Substitutions in a minibinder against a Cannabis sativa S-protein homolog

The binder covered a surface made mostly of loops on an S-protein homolog from Cannabis sativa, where exposed hydrophobic side chains lay beside acidic ones.

Target sequence: MMIPLFLLLIFISSSSFSECSQQGDVPVPVPGIHEDDVVIINNGILDTVLTVHCKSKDDDLGVRTLKYNESFQFSFQPNIWDTTLFFCGFSWDKEFHWFDIYKTKHRFVFHINSWIIHPSGPCLFNTNHQAYDYCYPWNADNKQGLQFFPALNPNH

Starting binder, 90 residues: ENFVEKFLKLVKNPDDRAKLEAKFQERIKLFKKIMASDDDDDDEEEEEADIEFYRFMIRLYKFIFGPDYKVSSSTLRLLLKQFKEFVASQ

Co-folded model of the target and the binder:
């Protein structure tokens, strides 16, 4: 693929000398730049096998199971319109719950979104405290959740 | 042709162009507020705005040129510098 004309126009509008012989060390000016966001889901429910099914509007990530303290992860490129949404169903024993695991503009959203799943709800990792202390309740409408995740219905 | 117009002309769909302009205006308002603060009590707030601008530009480049497009960190730093100059001229 040829270099886009726009990139050339940007460099033309910059009259800086430094870009011809840029030094090899640019360690700090762009910290934390990542092209993707990541969701990690860990089963924090002791003595259970957690069944998880995650979806977005465009993607179905399939059903998987997690033993206690087992994790899976997925990555994606959030859309520019701030409407990227992933939601997951969670089932263990006779329980079913669901949650919007990634939702732009509604709560803390990081490059790496590391969740641990407890019976009362998911908790998000707080890098400042090095702890899973952002805890949230499950989504309330389980009839709606089971419409999205019928395979996780504990009664059938 | 100003900073924002350079990107808007690359977006052919008129509805997408209008949404993109609105996203740029959100960023302009934020950076104007930070610049007008004239106080050093929120260098953290400025750093967060810079990071969010980088992430926005990465997504914009992928929207324009395709999901596999890679924008370099040196390009991102140049874009932020040019954007801040543009905002200051407003």
């Amino acid at each position: 693929m040829m270099i886009p004309l726009f990139l050339l126009l940007i460099f033309i509008s910059s009259s800086s000398f430094s870009e011809c012989s840029q030094q090899g060390d640019v360690p700090v000016p762009v910290p934390g730049i990542h092209e993707d966001d990541v969701v990690i889901i860990n089963n924090g429910i002791l003595d259970t096998v957690l069944t998880v099914h995650c979806k977005s509007k465009d993607d179905d990530l399939g059903v998987r199971t997690l033993k206690y303290n087992e994790s899976f992860q997925f990555s994606f490129q959030p859309n520019i319109w701030d409407t990227t949404l992933f939601f997951c169903g969670f089932s263990w024993d006779k329980e079913f719950h669901w949650f919007d695991i990634y939702k732009t503009k509604h709560r803390f959203v990081f490059h790496i979104n590391s969740w641990i799943i407890h019976p009362s709800g998911p908790c998000l990792f707080n890098t400042n405290h090095q702890a899973y202390d952002y805890c949230y309740p499950w989504n309330a409408d389980n009839k709606q959740g089971l419409q999205f995740f019928p395979a996780l219905n504990p009664n059938h | 042709e100003n900073f924002v117009e350079k990107f808007l002309k690359l977006v052919k769909n008129p509805d997408d162009r209008a949404k993109l302009e609105a996203k740029f205006q959100e960023r302009i308002k934020l950076f104007k507020k930070i610049m007008a603060s004239d106080d050093d009590d929120d260098d953290e707030e400025e750093e967060e705005a810079d990071i969010e601008f980088y992430r926005f530009m990465i997504r914009l480049y992928k929207f324009i040129f395709g999901p596999d497009y890679k924008v370099s960190s040196s390009t991102l730093r140049l874009l932020l510098k040019q954007f801040k100059e543009f905002v200051a001229s407003q």

At the start, the binder's third helix lay across target Val30, Ile33, Glu35, Asp37 and Ile80, while its second helix met target Trp81 and Asp82. All structures here were generated by a model, and all effects on binding were predicted from them rather than measured. Each round made substitutions in the best binder design so far and was compared with it.

Round 1. Changing glutamate 47 to tyrosine and arginine 59 to valine was predicted to weaken binding greatly, and the starting design was retained. Binder Glu47 had made no steady contact, but Arg59 had lain against target Pro78 and Ile80 and formed a salt bridge with Asp82. The variant could not be placed reliably. Valine lacks arginine's reach and charge, making that substitution the likelier cause.

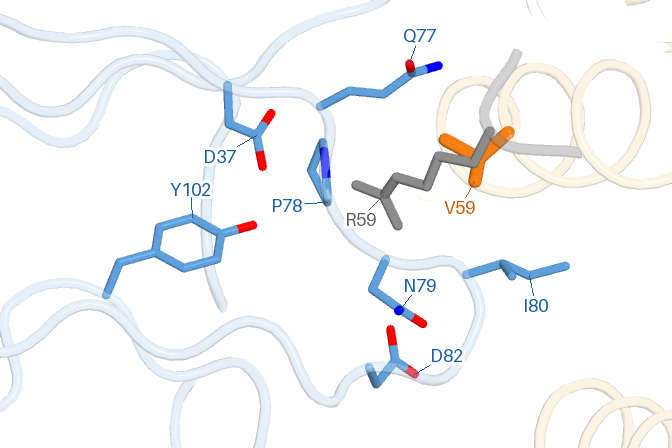
Arginine 59 to valine near target Pro78, Ile80 and Asp82, with the old side chain gray, the new one orange and target residues blue. These views use one predicted model apiece and draw its polar contacts as dashes; the text goes by what most predictions agree on, which may be fewer bonds.

Round 2. With glutamate 52 to isoleucine and phenylalanine 65 to tyrosine, predicted affinity was higher, and this became the best design so far. Neither original residue had a steady target contact. Afterwards the binder sat differently and its Ile52 grazed target Val109, while Tyr65 still had no partner. So little new contact did not explain the gain.

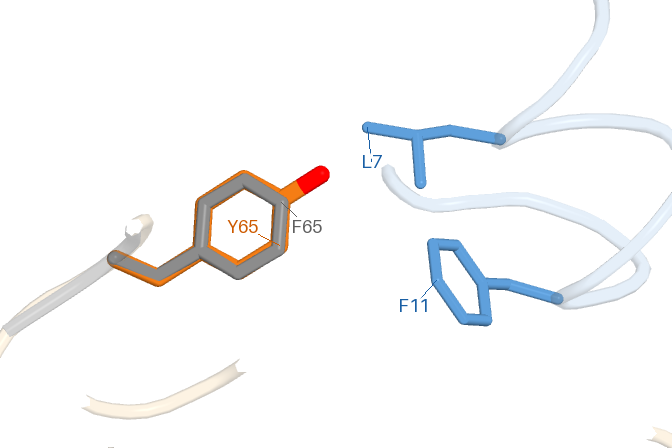
Phenylalanine 65 to tyrosine with target Leu7 and Phe11, the old binder overlaid on the new pose.

Round 3. Arginine 55 to tryptophan, together with tyrosine 61 to phenylalanine, was predicted to impair binding, and the pair was dropped. Binder Arg55 had formed a salt bridge with target Asp37. In a shifted pose, tryptophan rested on target Ile33 and Phe108 instead, while position 61 stayed out of contact. The added hydrophobic packing apparently did not repay the lost charge pair.

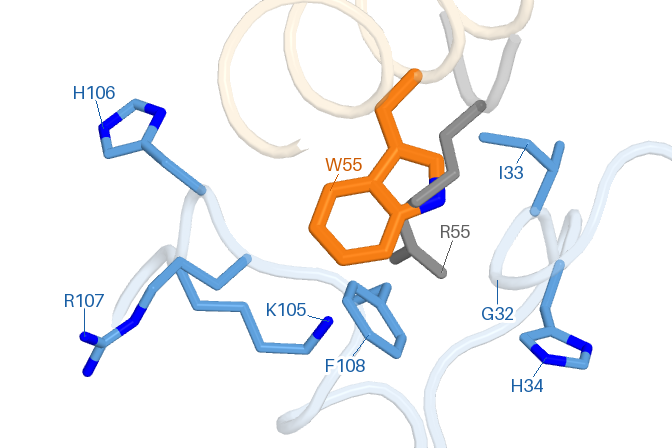
Arginine 55 to tryptophan near target Ile33, His34 and Phe108.

Round 4. The substitutions lysine 6 to glutamate, arginine 27 to lysine and lysine 62 to threonine lowered predicted affinity and were not kept. The binder moved, and its Glu6 reached target Leu7, but two salt bridges disappeared: Arg27 with target Asp82, and Lys62 with target Glu35. The short, neutral threonine only brushed target Gln77. Either lost bridge could have mattered.

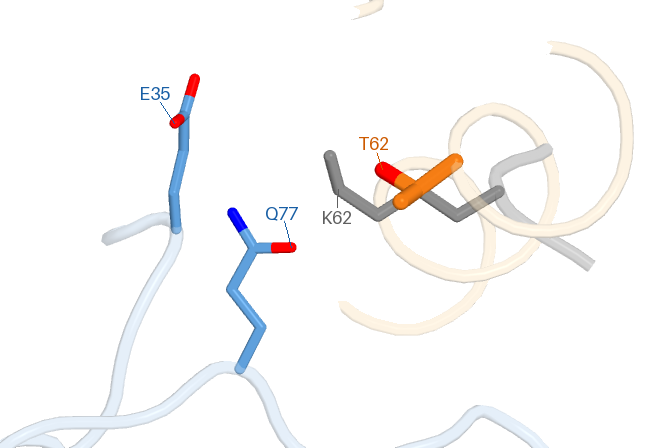
Lysine 62 to threonine beside target Glu35 and Gln77.

Round 5. Changing tyrosine 54 to leucine, serine 73 to lysine and serine 74 to glutamate was predicted to strengthen binding, and all three were carried forward. Binder Tyr54 had covered target Val30 and Ile33, whereas leucine met Pro31 and Ile33. Binder position 73 exchanged a hydrogen bond to the target Val28 backbone for a light touch on Val30, and position 74 remained free. Binder Leu20, Ile51 and Arg77 gained contacts with target Ile80, Pro31 and Val30, respectively, suggesting a closer overall fit.

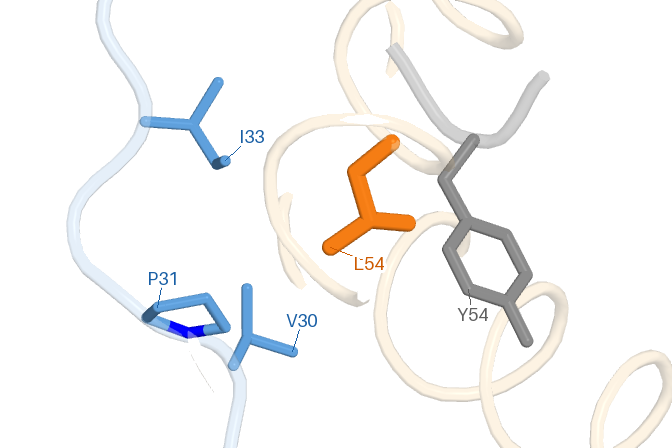
Tyrosine 54 to leucine beside target Val30, Pro31 and Ile33.

Round 6. Aspartate 16 to leucine, glutamate 47 to tyrosine and lysine 81 to arginine left predicted affinity about the same, so the round 5 design stayed. As the pose shifted, binder position 16 loosened from target Trp81, position 47 moved from target Pro31 to Val28, and position 81 lost its faint contacts. Binder Arg27 regained its bridge to target Asp82, but Leu20 and Phe56 left target Ile80. Gains and losses may have cancelled.

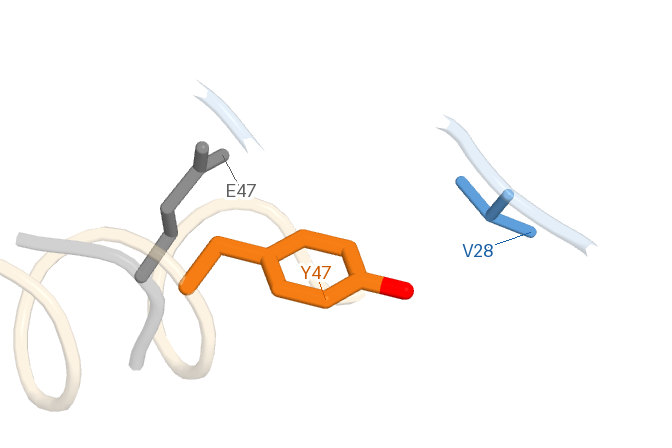
Glutamate 47 to tyrosine near target Val28, the old binder overlaid on the new pose.

Round 7. Glutamate 47 to lysine with phenylalanine 63 to asparagine was predicted to impair binding severely, and both were discarded. Binder Glu47 had touched target Pro31, and Phe63 had packed against target Ile80 and Trp81. Neither replacement held a contact, and in the altered pose binder Leu20 also left target Ile80. A small polar amide probably made a poor partner for that hydrophobic patch, although the charge reversal could have contributed.

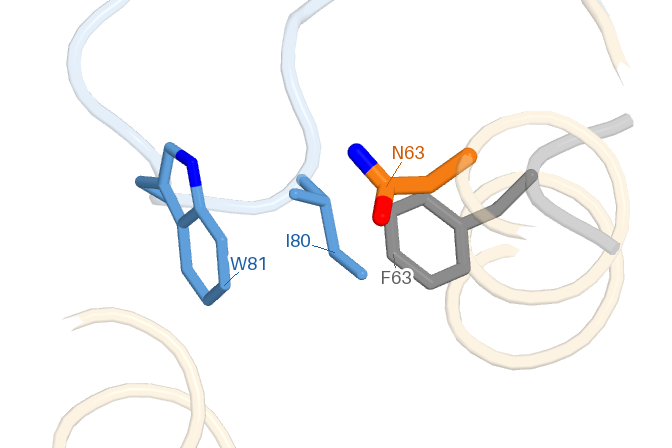
Phenylalanine 63 to asparagine beside target Ile80 and Trp81.

Round 8. After leucine 20 to phenylalanine, glutamate 26 to methionine, leucine 54 to glutamate and tyrosine 65 to tryptophan, predicted affinity was far lower. The set was dropped, and no dependable pose emerged. Binder Glu26 and Tyr65 had lacked steady contacts, but Leu20 had met target Ile80 and Trp81, and Leu54 had met target Pro31 and Ile33. Crowding the first patch or putting a charge against the second could each have been responsible.

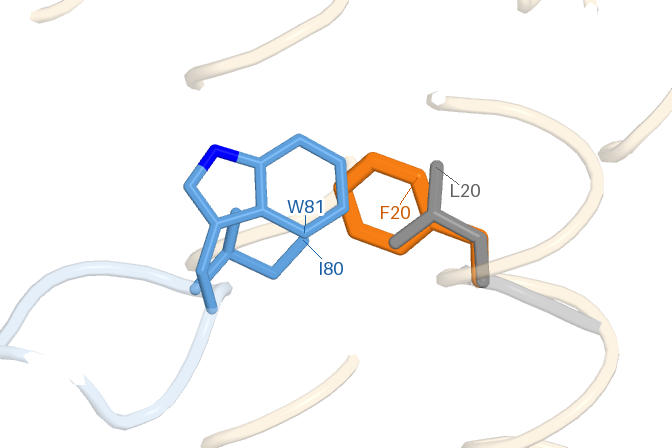
Leucine 20 to phenylalanine near target Ile80 and Trp81, the variant overlaid on the earlier pose.

Round 9. Changing isoleucine 51 to tyrosine, lysine 62 to leucine, leucine 80 to valine and lysine 81 to valine was predicted to weaken binding sharply, so none was kept. Binder Leu80 and Lys81 had only skimmed the target, but Ile51 had nestled among target Pro31, Ile33 and Val109, and Lys62 had paired with target Glu35. With no trustworthy pose to inspect, an oversized ring and a missing charge remained plausible explanations.

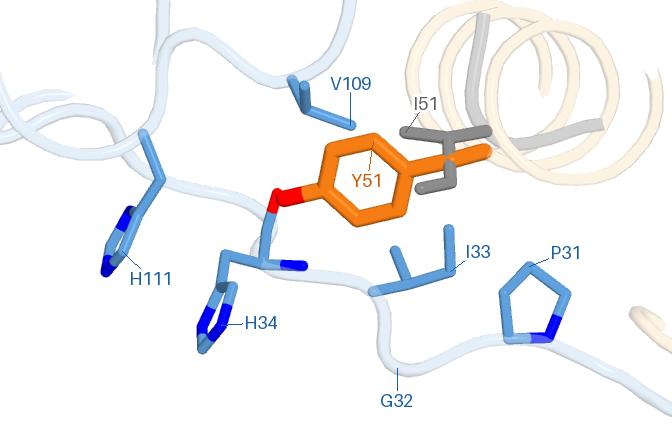
Isoleucine 51 to tyrosine near target Pro31, Ile33 and Val109, the variant overlaid on the earlier pose.

Round 10. Lysine 23 to leucine, glutamate 26 to lysine and glutamate 48 to valine had little effect on predicted affinity and were not adopted. Binder position 23 stayed against target Trp81 but lost its salt bridge with Asp82, which binder Arg27 took over in a shifted pose, perhaps compensating. Binder position 26 remained unengaged, and position 48 kept its contact with target Val109.

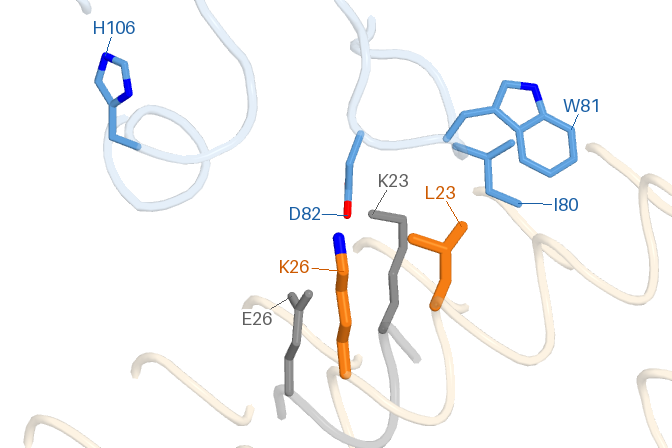
Lysine 23 to leucine and glutamate 26 to lysine near target Trp81 and Asp82.

Round 11. Lysine 19 to arginine, lysine 23 to isoleucine, aspartate 40 to glutamate and arginine 77 to alanine were together predicted to improve binding, giving a new best design so far. Binder Arg19 and Ile23 both kept contact with target Trp81, and Arg27 again took over the bridge to target Asp82 as the binder moved. Binder position 40 stayed free, Ala77 only grazed target Val30, and Glu48 left target Val109. Isoleucine may have suited the tryptophan ring, but round 10 had shown a similar exchange without a gain, so the cause was unresolved.

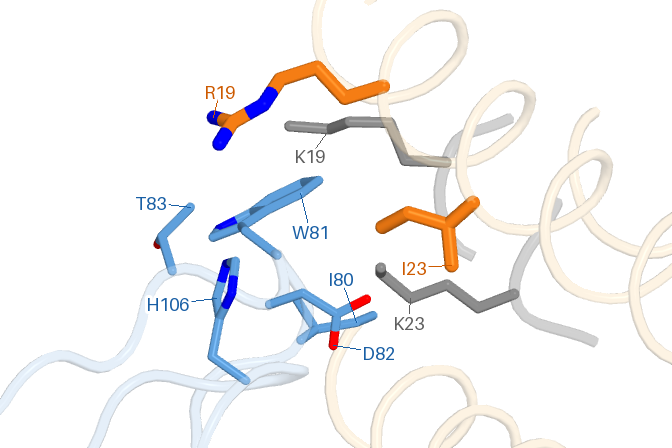
Lysine 23 to isoleucine and lysine 19 to arginine near target Ile80, Trp81 and Asp82.

Round 12. Predicted affinity fell steeply with isoleucine 23 to valine, arginine 55 to tyrosine and leucine 60 to tryptophan, and the round 11 design stayed. The variant had no reliable placement. Binder Arg55 had bridged to target Asp37, hydrogen-bonded to the His34 backbone and lain against Phe110, a combination that tyrosine was unlikely to reproduce. Shortening binder Ile23 at target Trp81 or enlarging binder Leu60 at target Ile80 could also have spoiled the fit.

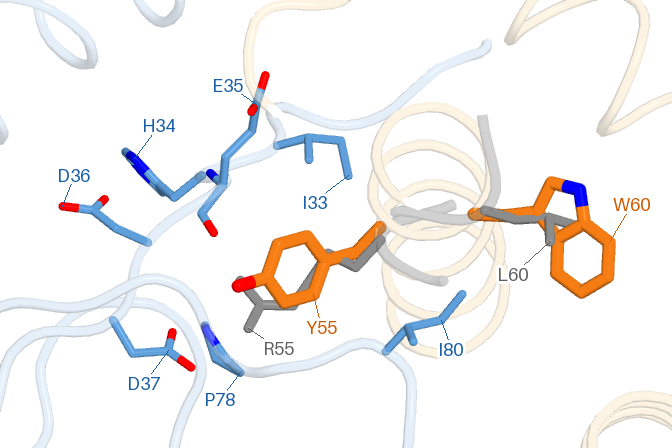
Arginine 55 to tyrosine and leucine 60 to tryptophan near target His34, Asp37 and Ile80, the variant overlaid on the earlier pose.

Round 13. Arginine 19 to leucine, glutamate 26 to tryptophan and isoleucine 58 to asparagine were predicted to impair binding heavily and were set aside. Binder Leu19 still met target Trp81. Binder Trp26 removed a close approach of like charges at target Asp82, but also a salt bridge with target Lys105. Binder position 58 slid from target Glu35 to Ile33, and Arg59 lost its hold on the target Pro78 backbone and Ile80. The damage seemed to extend along the third helix.

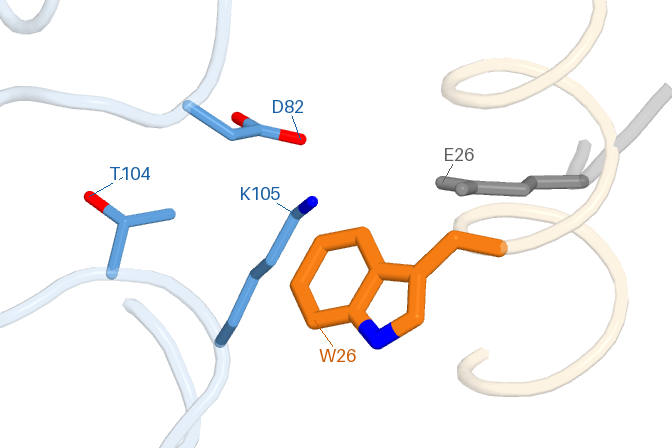
Glutamate 26 to tryptophan near target Asp82, Thr104 and Lys105.

Round 14. With arginine 19 to serine and lysine 62 to isoleucine, predicted affinity was much lower, and neither was retained. The model found no convincing pose. Serine was probably too short to replace binder Arg19 against target Trp81, and isoleucine could not replace the salt bridge from binder Lys62 to target Glu35. All three sets that removed this lysine had fared worse, though none changed it alone.

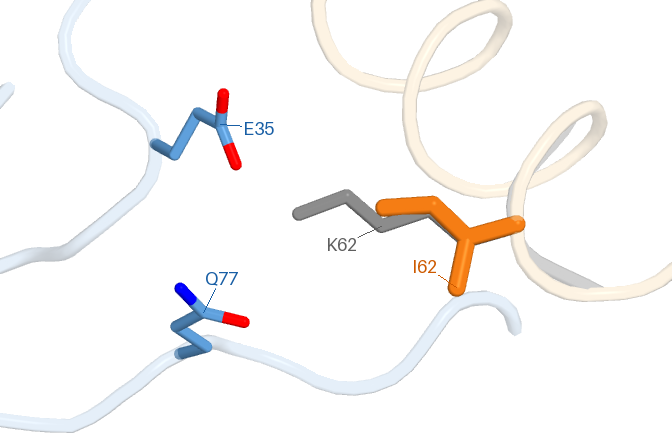
Lysine 62 to isoleucine near target Glu35 and Gln77, the variant overlaid on the earlier pose.

Round 15. Isoleucine 23 to histidine, glutamate 48 to alanine, phenylalanine 56 to methionine and leucine 60 to glutamine were predicted to weaken binding drastically and were dropped. Binder Ile23 had touched target Trp81, Glu48 had touched target Phe110, and Phe56 and Leu60 had both covered target Ile80. The variant's placement was uncertain, but two more polar side chains and the loss of an aromatic ring plausibly undermined the hydrophobic cluster.

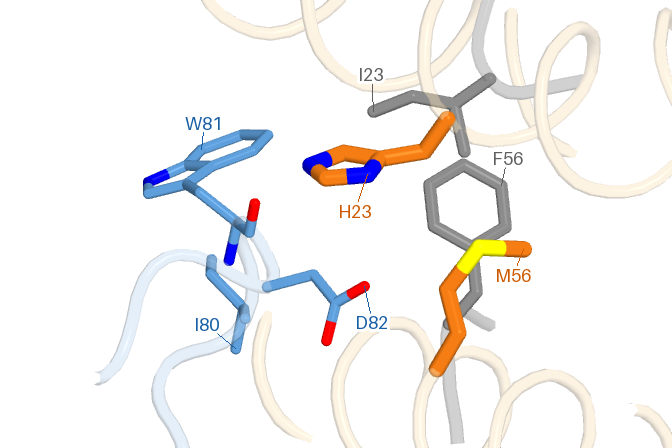
Isoleucine 23 to histidine and phenylalanine 56 to methionine near target Ile80, Trp81 and Asp82.

Round 16. Isoleucine 58 to methionine with lysine 81 to arginine lowered predicted affinity, so the best design so far was unchanged. Binder Met58 reached target Ile33 as well as Glu35, Arg81 brushed target Asp25, and Lys70 gained a bridge to target Glu35. However, the shifted pose took binder Glu47 and Ile51 off target Pro31, which may have outweighed the additions.

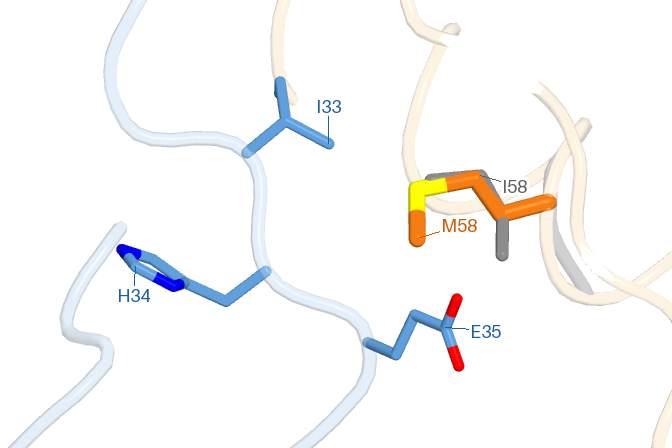
Isoleucine 58 to methionine near target Ile33 and Glu35, the old binder overlaid on the new pose.

Round 17. Changing aspartate 16 to glutamate and aspartate 50 to methionine made no clear difference to predicted affinity, and the pair was not kept. Although the pose moved, binder Glu16 rested on target Trp81 as aspartate had, and position 50 lost only a marginal touch on target Pro31. Both positions appeared tolerant.

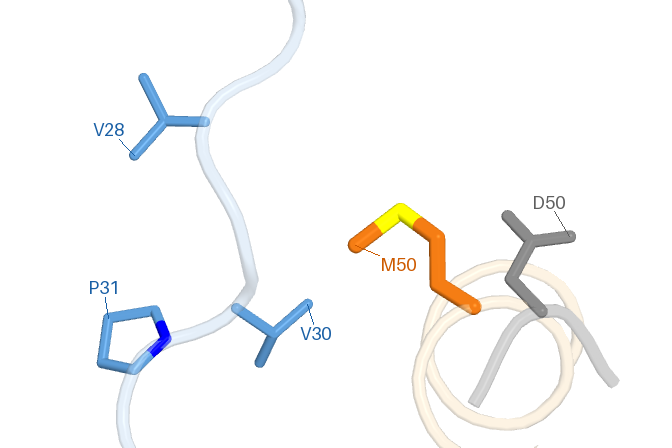
Aspartate 50 to methionine near target Val28, Val30 and Pro31.

Round 18. Glutamate 47 to tyrosine, aspartate 50 to threonine and phenylalanine 63 to leucine left predicted affinity essentially level and were not adopted. Binder Tyr47 and Thr50 both packed against target Pro31, while Leu63 lost target Trp81 and barely reached Ile80. Unlike the asparagine in round 7, leucine kept position 63 hydrophobic, and the fuller contact at target Pro31 may have offset its smaller size.

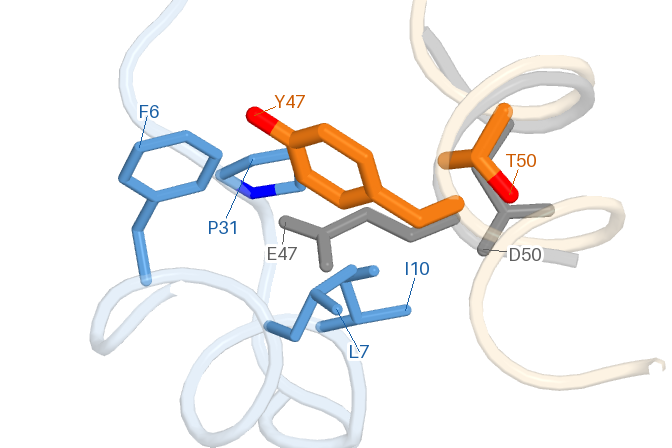
Glutamate 47 to tyrosine and aspartate 50 to threonine near target Pro31, the old binder overlaid on the new pose.

The best design overall came from round 11 and carried the substitutions of rounds 2, 5 and 11. Its interface was modelled with confidence, and its predicted affinity was far higher than that of the starting design.

Final sequence: ENFVEKFLKLVKNPDDRARLEAIFQERIKLFKKIMASDDEDDDEEEEEADIIFLRFMIRLYKFIYGPDYKVSKETLALLLKQFKEFVASQ

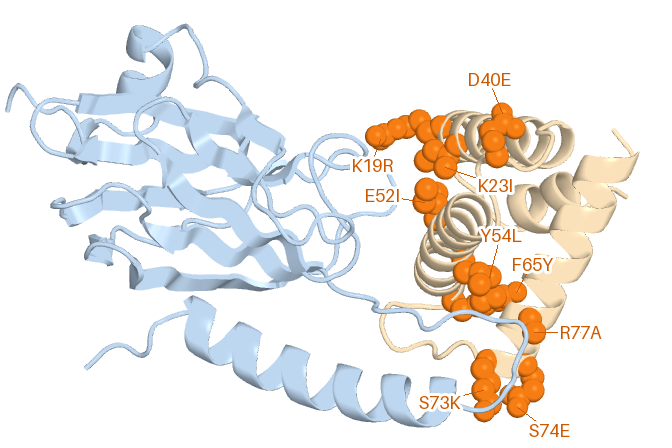
The final complex, with the target pale blue, the binder pale orange and side chains that differ from the start as orange spheres.

The predictions favored two hydrophobic patches with positive charges around them, although substitutions always came in groups, so individual roles were inferred. Target Ile80 and Trp81 were best covered by binder Leu20, Ile23, Phe56, Leu60 and Phe63, with the long Arg19 alongside. Target Pro31 and Ile33 suited aliphatic side chains, binder Ile51 and Leu54, with Ile58 nearby against target Glu35. The target's acids called for long basic partners: binder Arg27 for Asp82, Arg55 for Asp37 and Lys62 for Glu35. Binder Arg59 added hydrogen bonds to the backbone of target Glu35 and Pro78.

Binder positions 16 and 50 accepted some variety, and position 47 tolerated tyrosine. The predictions argued against removing the positive charge at binder positions 55, 59 or 62, placing polar side chains at 54, 60 or 63, and forcing larger rings into 20, 51 or 60.